Biochemist: The target is ribonuclease HII from Pelagibacter ubique: MKILAGVDEVGRGSLIGPVYAAAVILNNSIDKKLLKDSKTLTKDKREELEKYIKKNSIWAIGQASTKEIEKINILHASLLAMKRAILKLKIKPSLVLIDGNKLPDLKNYKLEYVIKGDQKIPSISAASIIAKVSRDKFITKLSKEFNNYGWDTNSGYGTKEHLKAIKQFGITKYHRKTFSPISDLL

The starting minibinder is: SEEEEKLKNALMFKAAELASAPDDPDWDDVERKLRRFVKKIAKTDDQKRFLEKAAREFVRQARERSQ

Predicted structure:
Amino acid sequence: MKILAGVDEVGRGSLIGPVYAAAVILNNSIDKKLLKDSKTLTKDKREELEKYIKKNSIWAIGQASTKEIEKINILHASLLAMKRAILKLKIKPSLVLIDGNKLPDLKNYKLEYVIKGDQKIPSISAASIIAKVSRDKFITKLSKEFNNYGWDTNSGYGTKEHLKAIKQFGITKYHRKTFSPISDLL
Amino acid sequence: SEEEEKLKNALMFKAAELASAPDDPDWDDVERKLRRFVKKIAKTDDQKRFLEKAAREFVRQARERSQ
Repeated sequence: MKILAGVDEVGRGSLIGPVYAAAVILNNSIDKKLLKDSKTLTKDKREELEKYIKKNSIWAIGQASTKEIEKINILHASLLAMKRAILKLKIKPSLVLIDGNKLPDLKNYKLEYVIKGDQKIPSISAASIIAKVSRDKFITKLSKEFNNYGWDTNSGYGTKEHLKAIKQFGITKYHRKTFSPISDLL
Repeated sequence: SEEEEKLKNALMFKAAELASAPDDPDWDDVERKLRRFVKKIAKTDDQKRFLEKAAREFVRQARERSQ
């Protein structure tokens, strides 16, 4: 039986928080035309699409913490998050297609990478959407506790306003200390 | 065939639902419920045999991964 999973990650370029990954096996009945580039959708539309995908797929989320990013760097933390997502799937995929150009170290699975896979492969596009919505919800929750950094709009990325807030209020325990410009302040 | 793929897809999603128990699943119960589901959706004896084989494989793999 051929069971295809798509995998993507989000949050690699953010200055704060964990990197997230999702693994998704789509129901054959899903309307693949609805799987749009998540970057062009409004927040509300993306959340609606995420709910539709979750209802019509077998999915799992993996993450790697800020501490893990500091220990093993962002590349390996991203791969670890992907590995965790794949291992949490309730159905074992016979083929896993992974966005990007690197593969996690995962025995007993058939893995292939797909450059720009989120644009080419529906299950990778779905994984991108789930990972994005999931991480954004977590970051928004943090923004209520740490409300001077604009995280609810910038998702922790290094916007002008985020960098200005870092200079004014300092870093938090969620800032990735090894990332420039954070590392320049320490 | 297209019909067999649709039935197998439905069975796969049923298996995933049953495997989502909060604790260790009772795998004998999961298999029993999958066989009951096969009886519900299969229209021919050939379809029943095909789906029963797929159901056993889903459970076997899930048991192996839970160890």

Structural biologist: Every structure and binding effect discussed here is inferred by computation, not observed in an experiment.

Biochemist: What does p.Asn9Gly + p.Ser20Lys + p.Ala54Val + p.Arg65Asp do to the binder?

Structural biologist: Asn9, in helix 1, hydrogen-bonds to target Asn27 and Asn28. Arg65, in helix 3, bonds to target Tyr109 and the Leu87 and Leu89 backbone. Ser20 grazes target Lys90, and Ala54 has no lasting contact. The design ranks lower, with no reliable pose. Losing both polar anchors may be responsible, though no mutation is isolated.

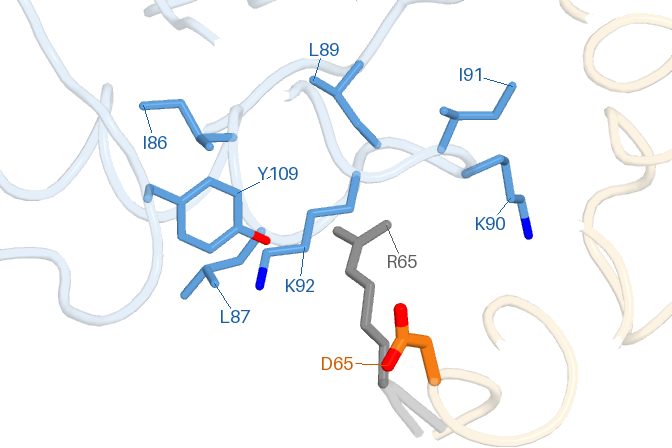
Position 65 in p.Arg65Asp near target Leu87, Leu89 and Tyr109, with the old side chain gray, the new one orange and target residues blue. In every panel, a dashed line is a polar contact in that particular model; the description keeps to bonds found in a majority of the models.

Biochemist: And p.Lys8Leu alone?

Structural biologist: Lys8, in helix 1, lies against target Met1. The mutant is predicted to bind far better and becomes the running best. Leucine touches the same methionine, probably giving it a more suitable, uncharged and hydrophobic neighbor.

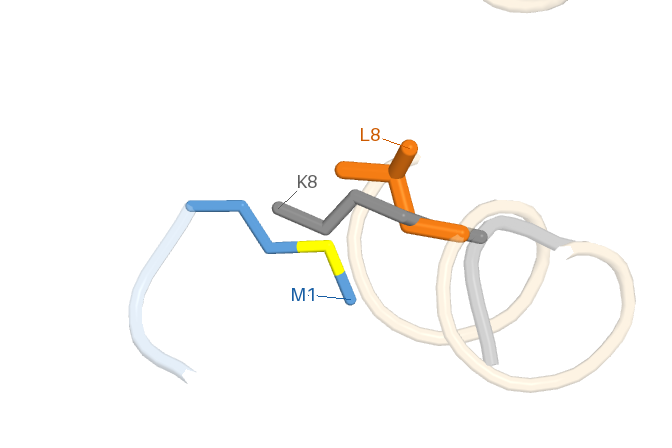
The p.Lys8Leu mutation beside target Met1.

Biochemist: What about p.Leu8Tyr + p.Phe13Tyr + p.Ala16Ile + p.Phe58Asn?

Structural biologist: Leu8 meets target Met1, Phe13 covers target Leu26, Asn27, Ser57 and Ile58, and Ala16 also touches Ile58. From helix 3, Phe58 reaches target Met1 and Ile91. Computed binding drops sharply, and no dependable pose emerges. Added bulk on helix 1 and a polar residue at 58 could each disturb this largely hydrophobic patch.

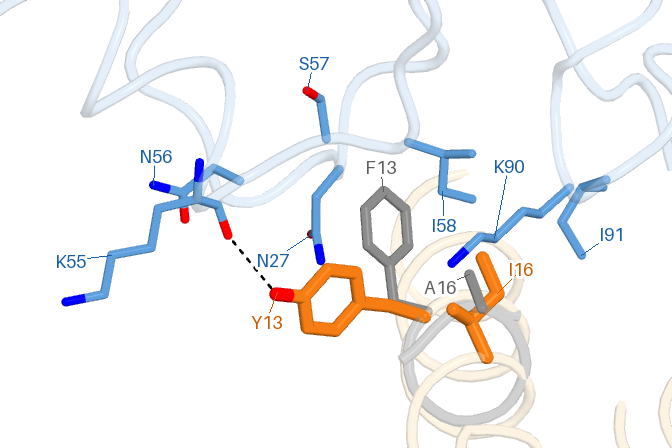
The p.Phe13Tyr + p.Ala16Ile mutations near target Asn27, Ser57, Ile58 and Ile91.

Biochemist: How does p.Asn9Ser + p.Met12Pro + p.Phe13Ile + p.Arg65Lys fare?

Structural biologist: Along with the Asn9 and Arg65 hydrogen bonds and the Phe13 packing, this alters Met12, which nestles among target Ile3, Ile25, Ile58 and Ile91. It is a far poorer predicted binder, without a trustworthy pose. Proline is a plausible culprit, since it interrupts helical hydrogen bonding, but the other mutations may contribute.

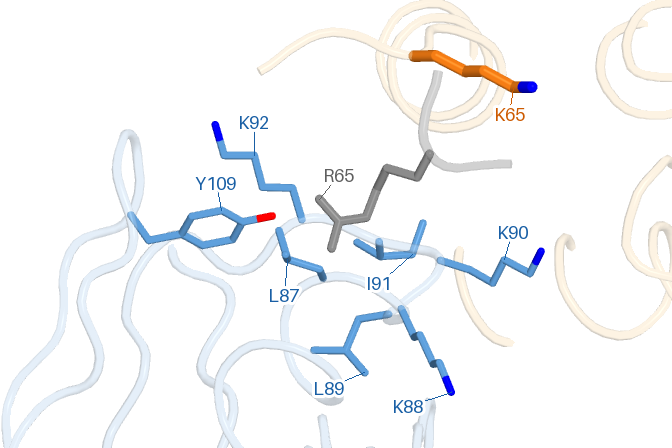
The p.Arg65Lys mutation, overlaid on the earlier pose, near target Leu87, Leu89 and Tyr109.

Biochemist: What happens with p.Ile41Arg + p.Ala62Ile?

Structural biologist: Ile41, in helix 2, has no steady partner on the target, while Ala62, in helix 3, just brushes target Lys90. The pair is computed to be favorable and joins the running best. Ile62 now rests on target Ile91, and Arg41 makes no lasting contact. Binder Asn9 and Arg65 also shift their hydrogen bonds. The added hydrophobic packing is the likelier explanation, though the two mutations are not separated.

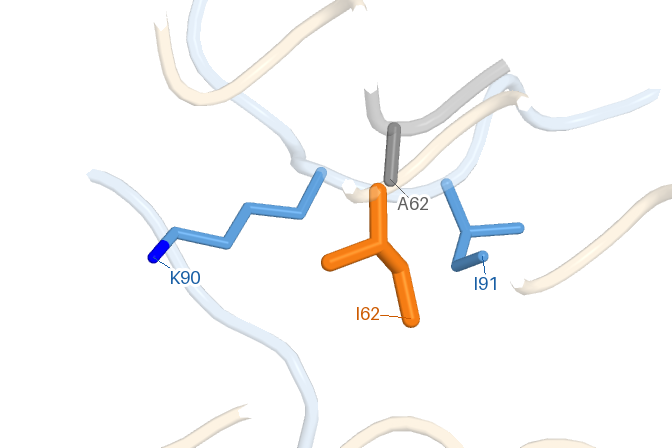
The p.Ala62Ile mutation beside target Lys90 and Ile91.

Biochemist: And p.Arg60Ala?

Structural biologist: Arg60 sits in helix 3 without a persistent target contact. Predicted binding is about the same, so the running best stands. Alanine stays clear of the target too, and some rearranging around binder Asn9 and Phe13 has little net effect.

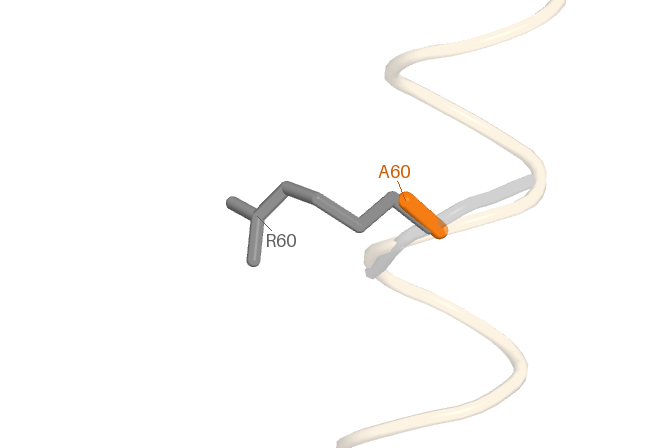
The p.Arg60Ala mutation, with no target residue close enough to draw.

Biochemist: What comes of p.Phe13Ile + p.Ala54Leu?

Structural biologist: Phe13 lies over the target's Leu26, Asn27, Ser57 and Ile58, and Ala54, in helix 3, skims target Met1. This design ranks far lower and cannot be placed with confidence. Leucine may crowd a tight spot, or the lost ring may matter in this setting; the pair cannot distinguish these.

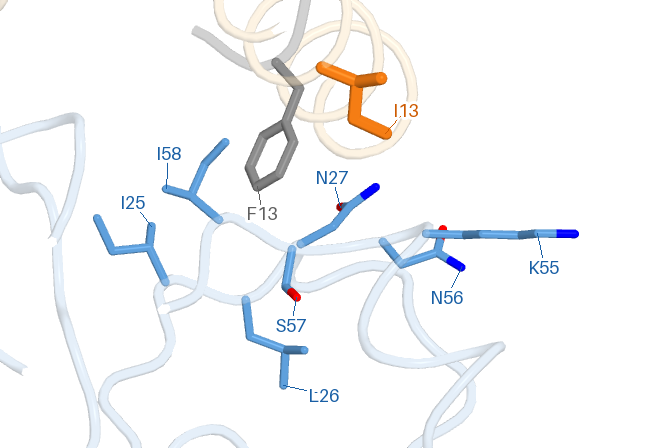
The p.Phe13Ile mutation near target Leu26, Asn27, Ser57 and Ile58.

Biochemist: How about p.Leu8Val + p.Phe13Gly?

Structural biologist: Leu8 contacts target Met1, and Phe13 spans the patch around target Ile58. The combination is predicted to bind much worse, with no credible pose. Glycine leaves nothing to cover that patch, and both new residues are weaker helix formers, so helix 1 may suffer as well.

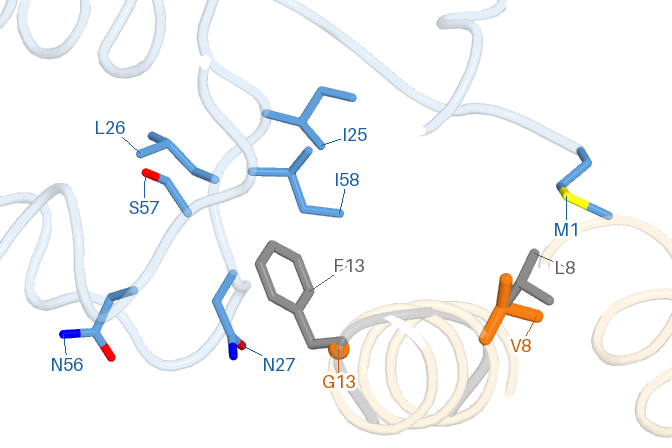
The p.Leu8Val + p.Phe13Gly mutations, overlaid on the earlier pose, near target Met1, Asn27 and Ile58.

Biochemist: And p.Leu8Val + p.Met12Leu + p.Phe13Gln + p.Ile62Glu?

Structural biologist: All four original residues touch hydrophobic target side chains: Leu8 meets Met1, Met12 the isoleucine cluster, Phe13 Ile58, and Ile62 Ile91. The set is computed to be strongly unfavorable, and the pose is uncertain. Polar glutamine and charged glutamate presumably suit that surface poorly, though neither can be singled out.

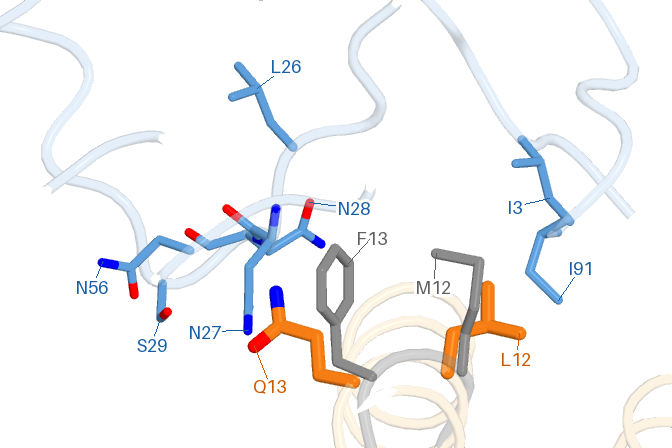
The p.Met12Leu + p.Phe13Gln mutations, overlaid on the earlier pose, near target Ile3, Leu26, Asn27 and Ile91.

Biochemist: What does p.Phe13Arg + p.Phe58Val give?

Structural biologist: Phe13 sits by target Asn27 and Ile58, and Phe58 against target Met1, Ile3 and Ile91. Computed binding goes down. The binder adopts a different pose, with Arg13 on target Ser29 and Val58 on target Ile58. Trading the two rings for a charge and a smaller side chain probably undermines the original fit.

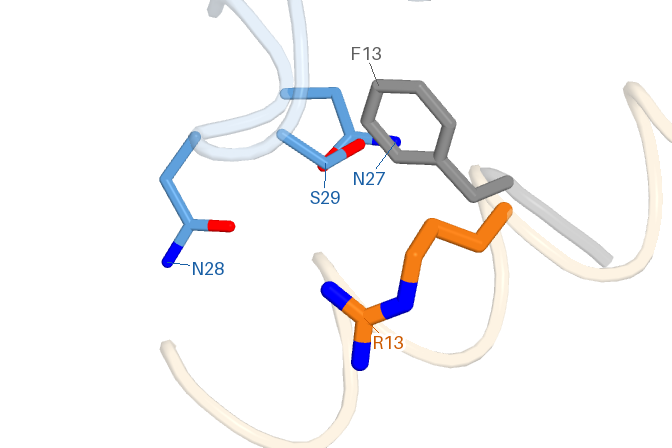
The p.Phe13Arg mutation, with the earlier binder overlaid on this design's pose, near target Asn27, Asn28 and Ser29.

Biochemist: What about p.Leu8Ala + p.Asn9Gln + p.Phe13Ile + p.Glu17Asn?

Structural biologist: All lie in helix 1. Leu8 touches target Met1, Asn9 bonds to the target's Leu26 and Asn28 backbone, Phe13 covers target Ile58, and Glu17 has no steady partner. The design ranks about level, and the running best is unchanged. Ala8 still meets Met1, Gln9 keeps those backbone bonds, Ile13 still reaches Ile58, and Asn17 bonds to the backbone of target Lys55. So position 13 can do without a ring here, which casts suspicion on the earlier p.Ala54Leu.

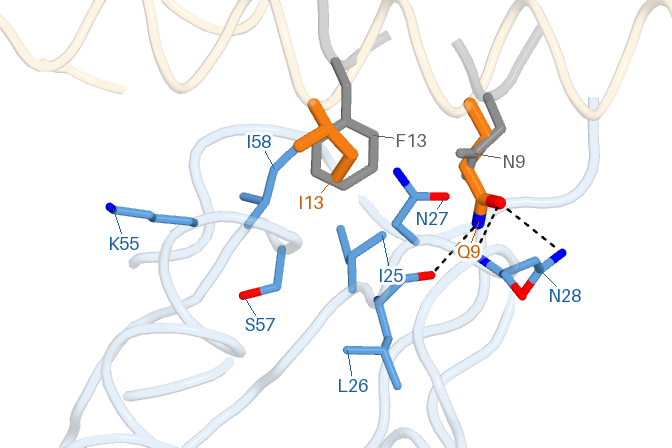
The p.Asn9Gln + p.Phe13Ile mutations near target Leu26, Asn27, Asn28 and Ile58.

Biochemist: And p.Lys6Asn by itself?

Structural biologist: Lys6, in helix 1, only grazes target Asn28. The mutant is a better predicted binder and takes over as the running best. Asn6 hydrogen-bonds to Asn28, and binder Asn9 gains a bond to it too. A short amide that both donates and accepts seems well matched to this polar loop.

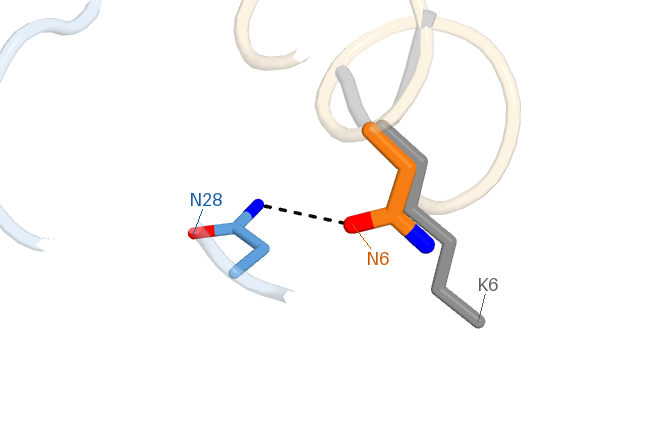
The p.Lys6Asn mutation beside target Asn28.

Biochemist: How does p.Phe58Trp compare?

Structural biologist: Phe58 fits against target Met1, Ile3 and Ile91. The mutation is computed to be unfavorable and is not kept. Tryptophan touches the same residues, but binder Asn9 loses its bond to the target's Leu26 backbone and binder Met12 loses target Ile25. The larger ring may nudge helix 1 out of place.

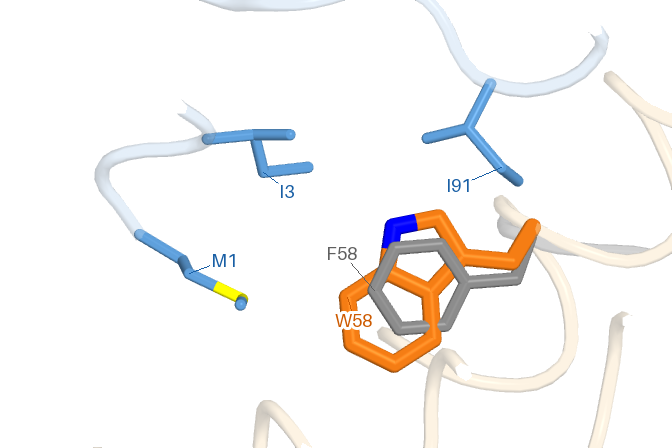
The p.Phe58Trp mutation among target Met1, Ile3 and Ile91.

Biochemist: What does p.Glu17His do?

Structural biologist: Glu17, in helix 1, makes no consistent target contact. Computed binding is essentially unchanged, so the running best stays. Histidine finds no steady partner in this design either.

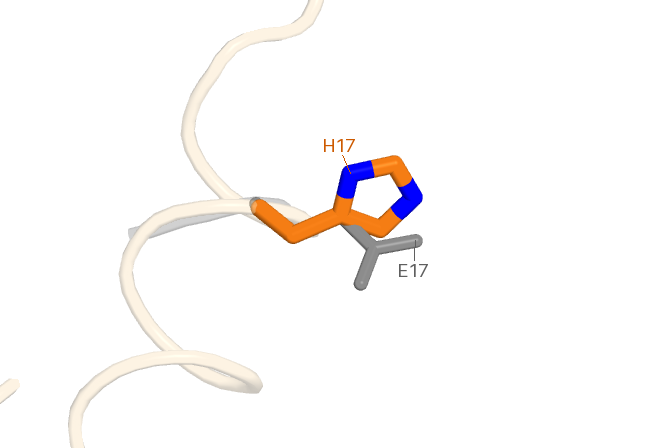
The p.Glu17His mutation, with no target residue within drawing range.

Biochemist: And p.Leu8Met + p.Met12Trp + p.Phe13Arg + p.Arg65Val?

Structural biologist: Leu8, Met12 and Phe13 line the target's hydrophobic patch, while Arg65 bonds to target Tyr109 and the Leu89 backbone. The design is predicted to bind far worse, with no convincing pose. Tryptophan may overfill the isoleucine cluster, arginine brings charge beside it, and valine's side chain cannot hydrogen-bond. Their individual shares are unknown.

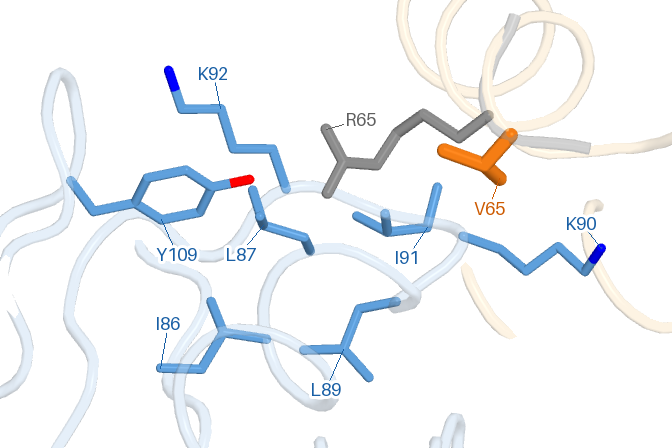
The p.Arg65Val mutation, overlaid on the earlier pose, near target Leu89, Lys92 and Tyr109.

Biochemist: What about p.Leu8Ala + p.Phe13Ile + p.Glu17His + p.Pro22Ser?

Structural biologist: Leu8 touches target Met1, and Phe13 target Leu26, Asn27, Ser57 and Ile58. Neither Glu17 nor the loop residue Pro22 holds a contact. This design ranks higher and becomes the running best. Ala8 keeps Met1, Ile13 keeps all but Leu26, and Ser22 makes no steady contact. His17 now bonds to the backbone of target Lys54 and Ser57 and leans on Lys55. Histidine alone changed little, so smaller side chains at 8 and 13 may let it reach the target, although the credit belongs to the whole set.

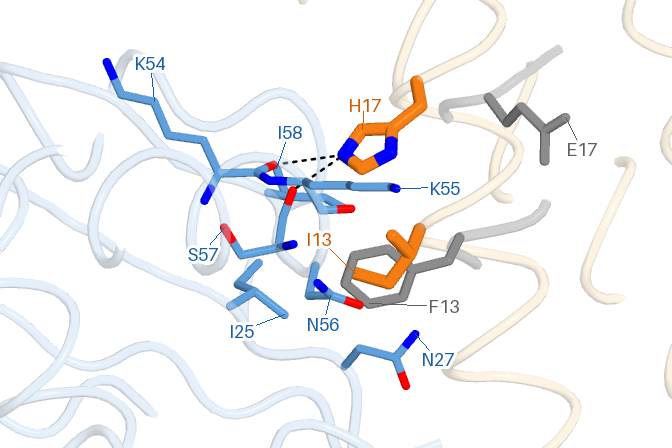
The p.Phe13Ile + p.Glu17His mutations near target Lys54, Lys55, Ser57 and Ile58.

Biochemist: Which design is best overall?

Structural biologist: That one, which is predicted to bind far better than the start and has a confidently modelled interface. It carries p.Lys6Asn + p.Lys8Ala + p.Phe13Ile + p.Glu17His + p.Pro22Ser + p.Ile41Arg + p.Ala62Ile.

Its sequence is: SEEEENLANALMIKAAHLASASDDPDWDDVERKLRRFVKKRAKTDDQKRFLEKAAREFVRQIRERSQ

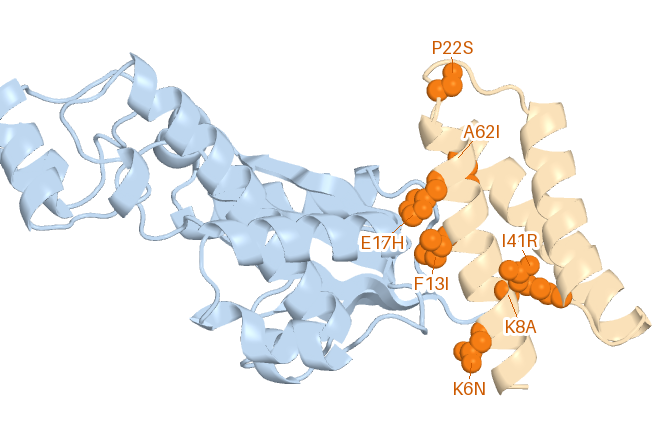
The whole final complex, with the target pale blue, the binder pale orange and side chains that differ from the start as orange spheres.

Biochemist: So what does this target want from a binder?

Structural biologist: The predictions favor a hydrophobic center presented by helices 1 and 3. Binder Met12 sits among target Ile3, Ile58 and Ile91, with Ala16 and either isoleucine or phenylalanine at 13 against Ile58. Phe58 and Ile62 cover target Ile91, and leucine or, in the right company, alanine at 8 suits target Met1.

Around that center, they favor hydrogen-bonding side chains: amides at 6 and 9 for the target's Leu26 to Asn28 stretch, Arg65 for target Tyr109 and the Leu89 backbone, and histidine at 17 when accompanied by Ala8 and Ile13.

Single mutations argue against lysine at 6 or 8 and tryptophan at 58. The evidence is less direct, coming only from combinations, against proline or tryptophan at 12, glycine or polar residues at 13, extra bulk at 54, a negative charge at 62 and replacing Arg65.